Antibody variants against a bacterial dehydratase

How does an antibody grip a surface where charged and greasy groups lie side by side? This site on a putative bacterial pterin-4-alpha-carbinolamine dehydratase offers lysine and arginine on its strands, with aromatic and small nonpolar residues nearby. Covering any charge there strips away water, a cost that new interactions must repay. All the structures and binding effects that follow are computed, and none has been measured.

Target sequence: MSKTLSDTDLTTALADLTGWAQDGRAIHRSFKFADFPAAWGFMTRVALMAEKADHHPDWSNSYNRVEVALTSHDAGGVTERDIALAKKINAALES

Starting antibody variable domains: VH: EVQLVQSGAEVKKPGSSVKVSCKASGGIFRDYTISWVRQAPGQGLEWMGVIVLINGRTDYAQKFQGRVTITADESTSTAYMELSSLRSEDTAVYYCARDPYVTTDDPVTYWGQGTLVTVSS VL: NFMLTQPHSVSESPGKTVTISCTRSSGSIGPFDVQWYQQRPGSAPTTVIYRGSERPSGVPDRFSGSIDSSSNSASLTISGLKTEDEADYYCQSDGIIPDAWVFGGGTKLTVL

Residues are numbered sequentially along each chain, not by an antibody convention. Each step makes a substitution in the current lead, which at first is the starting design.

Heavy-chain Y101, in CDR-H3, lies against target R65, makes a backbone hydrogen bond with it, and also hydrogen-bonds to target E67. What does Y101Q do? Predicted affinity decreases sharply, and the variant cannot be placed reliably on the target. Glutamine can form hydrogen bonds, but probably cannot replace a broad ring lying along an arginine.

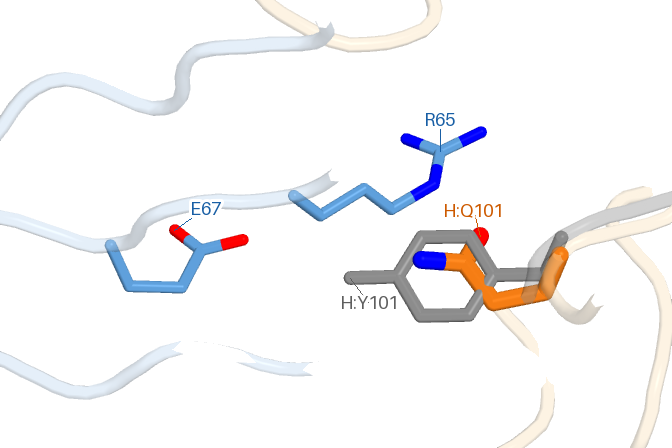
Heavy-chain Y101Q is laid onto the lead's pose near target R65 and E67, with the old side chain gray, the new one orange and target residues blue. In every panel, a dashed line is a polar contact in that particular model; the text goes by what most predictions agree on, which may be fewer bonds.

Light-chain P98, in CDR-L3, rests on the target strand at S30, F31 and K32. How does the larger, branched side chain of P98I fare? The substitution is predicted to be very harmful. No dependable binding geometry emerges, so we can only suppose that isoleucine fits poorly against this strand.

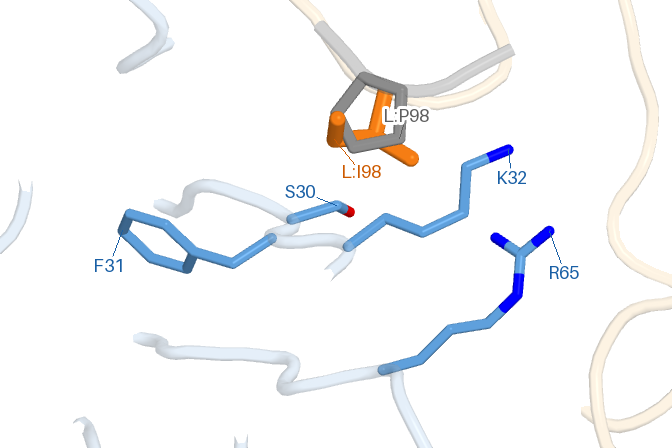
Light-chain P98I is shown with target S30, F31, K32 and R65.

Next door, light-chain D99 forms a salt bridge with target R65. What if D99N keeps the shape and removes the charge? A large decrease in predicted affinity follows, and the antibody's position becomes uncertain. Since the two side chains are so alike in size, the charge is probably what matters.

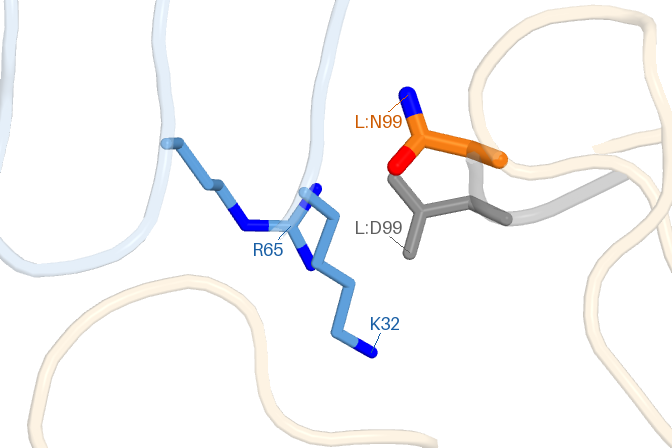
Light-chain D99N is overlaid on the lead's pose beside target K32 and R65.

In the same loop, light-chain I96 leans on T18 in a target loop. What comes of I96S, which puts a small polar residue there? Predicted affinity decreases, though less than in the preceding steps. There is no trustworthy pose to inspect, but lost nonpolar contact is a reasonable guess.

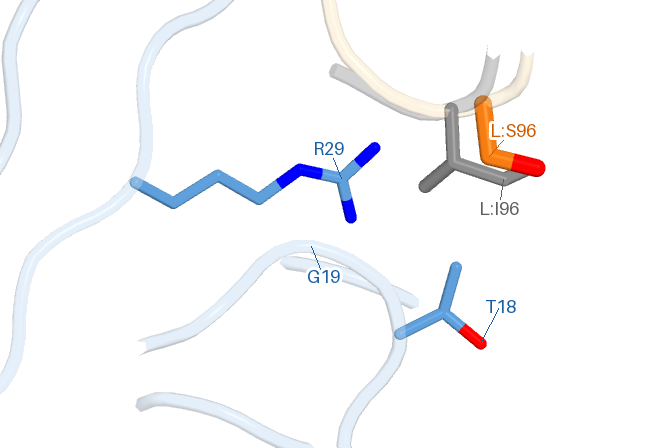
Light-chain I96S appears with target T18, G19 and R29.

Light-chain D94, also in CDR-L3, makes a salt bridge with target K32. Aromatic rings can also associate with lysine, so what happens with D94W? This step is predicted to be strongly harmful and leaves the complex poorly defined. Losing the charge pair, adding bulk, or both may be responsible.

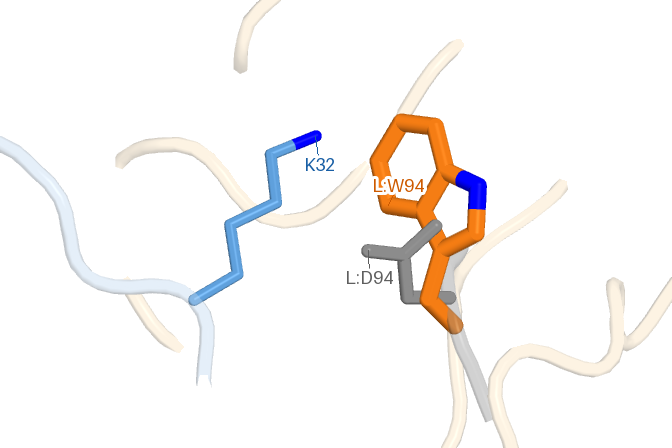
Light-chain D94W is superimposed on the lead's pose next to target K32.

Heavy-chain T104, in CDR-H3, only grazes target Y63. What is the effect of making it greasier with T104I? Predicted affinity is essentially unchanged, and the substitution is not kept. The isoleucine finds no lasting contact with the target, which suggests that this position lies at the margin of the interface.

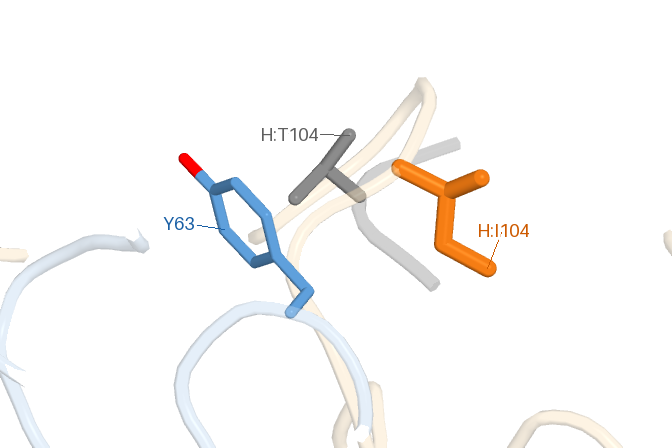
Heavy-chain T104I is drawn with target Y63.

Return to light-chain P98 and its contacts with target S30, F31 and K32. How does going smaller, with P98A, turn out? Predicted affinity decreases steeply, and no clear bound arrangement is found. In this lead, the interface may depend on proline's contact surface or on its stiffening of the loop.

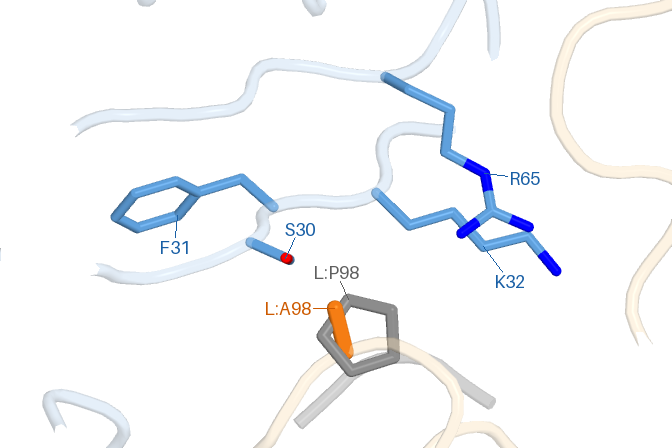
Light-chain P98A is shown beside target S30, F31, K32 and R65.

Light-chain D94 still pairs with target K32. What about D94Y, with a smaller ring than tryptophan and a hydroxyl group? It is predicted to be very harmful, again without a reliable pose. Both aromatic substitutions point to a need for the carboxylate, although neither separates charge from size.

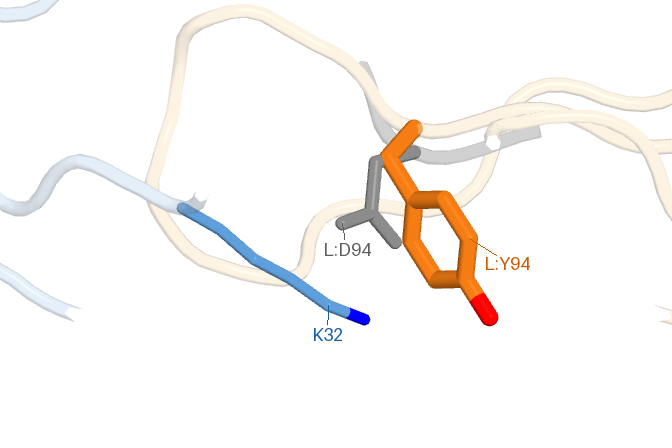
Light-chain D94Y is laid onto the lead's pose by target K32.

Light-chain D33, in CDR-L1, has no consistent partner on the target. What follows when D33I exchanges its charge for a hydrocarbon? Predicted affinity increases greatly, and this variant becomes the current lead. The isoleucine settles against target A34, and the antibody shifts. Heavy-chain D99 gains a salt bridge to target K32, light-chain S28 a backbone hydrogen bond to target E94, and light-chain P31 contact with target F33. Meanwhile, light-chain F32 and R51 lose their contacts with target A34. An unpaired charge was probably costly to bury here, whereas isoleucine suits alanine's methyl group.

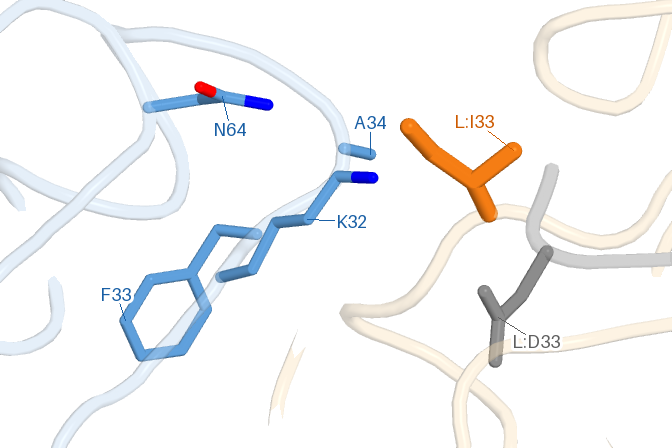
Light-chain D33I appears among target K32, F33, A34 and N64.

In the new lead, heavy-chain Y101 keeps its packing and backbone hydrogen bond with target R65. How does the long, flexible side chain of Y101K compare? Predicted affinity decreases drastically, and the placement is uncertain. A likely reason is that lysine both removes the ring and sets a positive charge beside arginine.

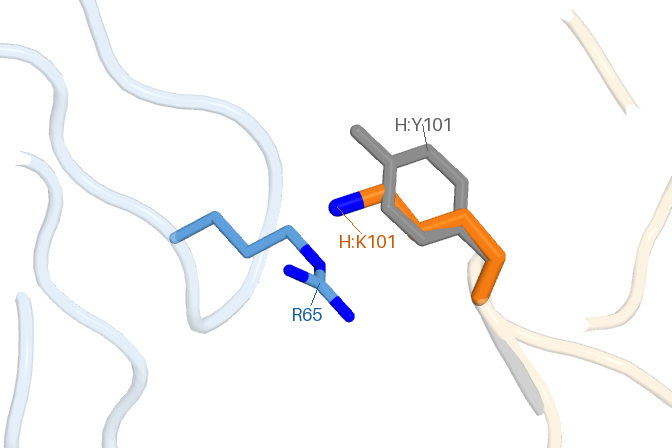
Heavy-chain Y101K is overlaid on the lead's pose with target R65.

And what of heavy-chain Y101F, which removes only the hydroxyl from the ring lying on target R65? It is predicted to be harmful, though less so than lysine. Phenylalanine preserves both the packing and the backbone hydrogen bond, so the contacts do not explain the loss. Tyrosine stays.

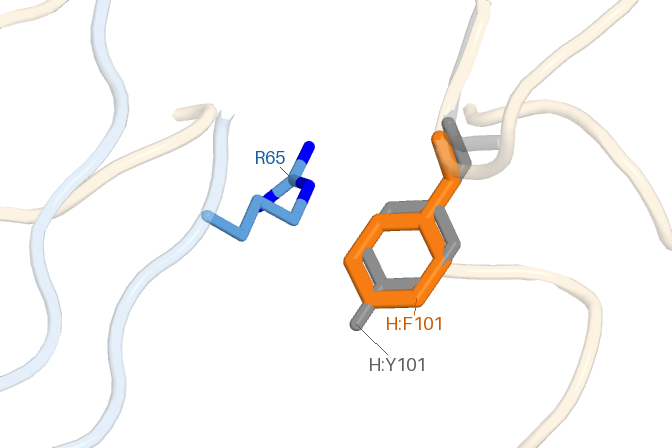
Heavy-chain Y101F is drawn next to target R65.

Light-chain P31, in CDR-L1, touches target F33 and shares a backbone-to-backbone hydrogen bond with target A34. What does P31L bring? Predicted affinity increases, and the substitution joins D33I in the current lead. Leucine keeps the backbone bond but gives up the contact with F33. Light-chain I96 gains a backbone hydrogen bond to target R29 while leaving target T18, and light-chain S28 and F32 lose their respective contacts with target E94 and F33. Replacing proline may let the loops resettle, but these exchanges do not clearly account for the gain.

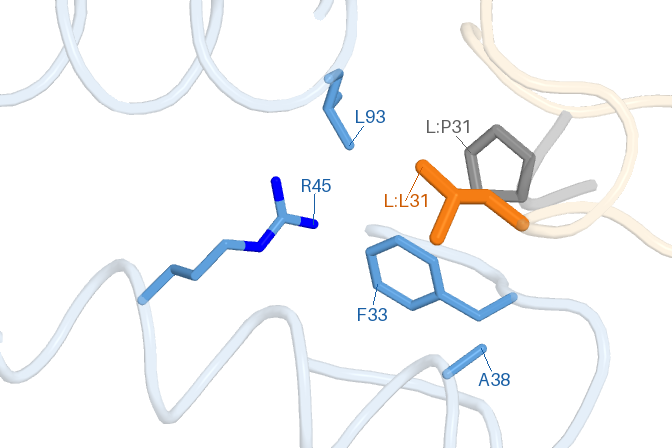
Light-chain P31L is shown with target F33, A38, R45 and L93.

Light-chain G95, in CDR-L3, just brushes target K32. What happens when G95H gives it a side chain? Predicted affinity decreases, so glycine remains. Histidine makes no stable target contact, although light-chain L31 now reaches target F33. Perhaps the loop needs glycine's small size or backbone freedom.

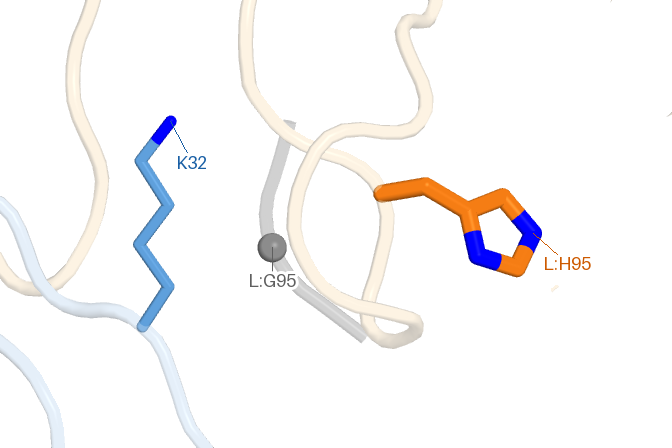
Light-chain G95H appears beside target K32.

Light-chain P98 continues to lie across target S30, F31 and K32. What does P98A do in the current lead? This time it is predicted to be harmless, though with no clear gain it is not carried forward. Alanine touches S30 and F31 but not K32, and light-chain I97 picks up target T18. The altered CDR-L1 plausibly supports the interface well enough to make this proline less critical.

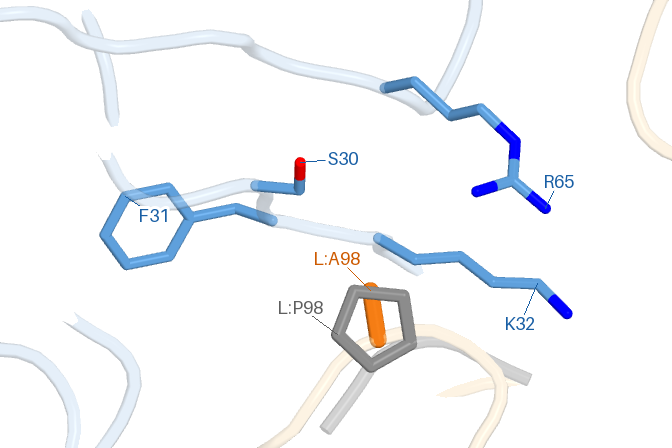
Light-chain P98A is drawn with target S30, F31, K32 and R65.

Heavy-chain T103, in CDR-H3, makes only glancing contact with target Y63. What results from T103P, which restricts the backbone? The step is predicted to be helpful and gives a new lead. Proline sits against Y63, and the light chain gains contacts too: G27 makes a backbone hydrogen bond to target E94, S28 bonds backbone to backbone with target L93, and L31 rests on that same leucine. Proline's ring probably suits the aromatic side chain and may also steady the loop.

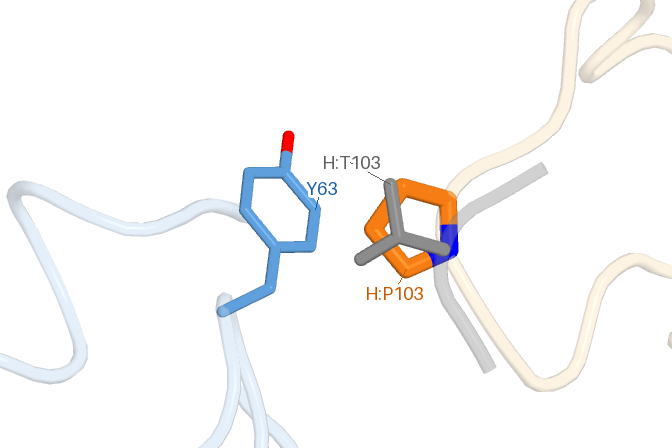
Heavy-chain T103P is shown alongside target Y63.

The best design of the series combines light-chain D33I and P31L with heavy-chain T103P. Its predicted affinity is far above that of the start, and its interface is modelled with confidence.

Its sequence is: VH: EVQLVQSGAEVKKPGSSVKVSCKASGGIFRDYTISWVRQAPGQGLEWMGVIVLINGRTDYAQKFQGRVTITADESTSTAYMELSSLRSEDTAVYYCARDPYVPTDDPVTYWGQGTLVTVSS VL: NFMLTQPHSVSESPGKTVTISCTRSSGSIGLFIVQWYQQRPGSAPTTVIYRGSERPSGVPDRFSGSIDSSSNSASLTISGLKTEDEADYYCQSDGIIPDAWVFGGGTKLTVL

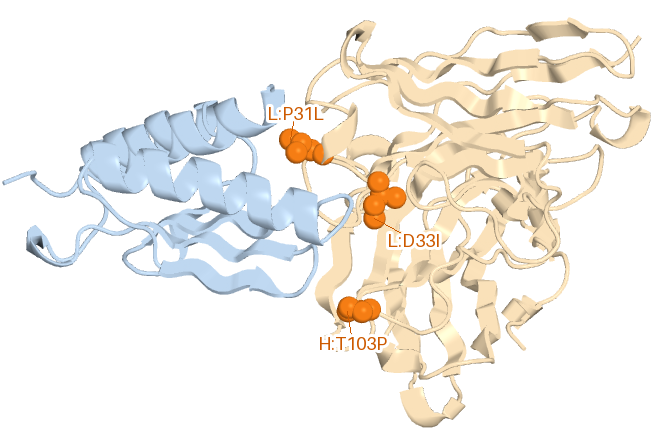
The whole complex is shown with the target pale blue, the antibody pale orange and the side chains that differ from the start as orange spheres.

What, then, does this target want? The predictions favor carboxylates facing target K32 and R65: light-chain D94 and heavy-chain D99 pair with the lysine, and light-chain D99 pairs with both. They favor tyrosine at heavy-chain 101 against target R65 and proline at heavy-chain 103 against target Y63. In the light chain, they prefer isoleucine at 33 and leucine at 31, by target A34 and L93, along with glycine at 95 and isoleucine at 96. Light-chain 98 is safest as proline, since alanine is tolerated only in the improved background.

The predictions argue against neutralizing the paired light-chain acids or replacing them with bulky rings, putting lysine against target R65, and leaving an unpaired acid near target A34. They favor charge where it has a partner, with nonpolar side chains on the neighboring nonpolar surface.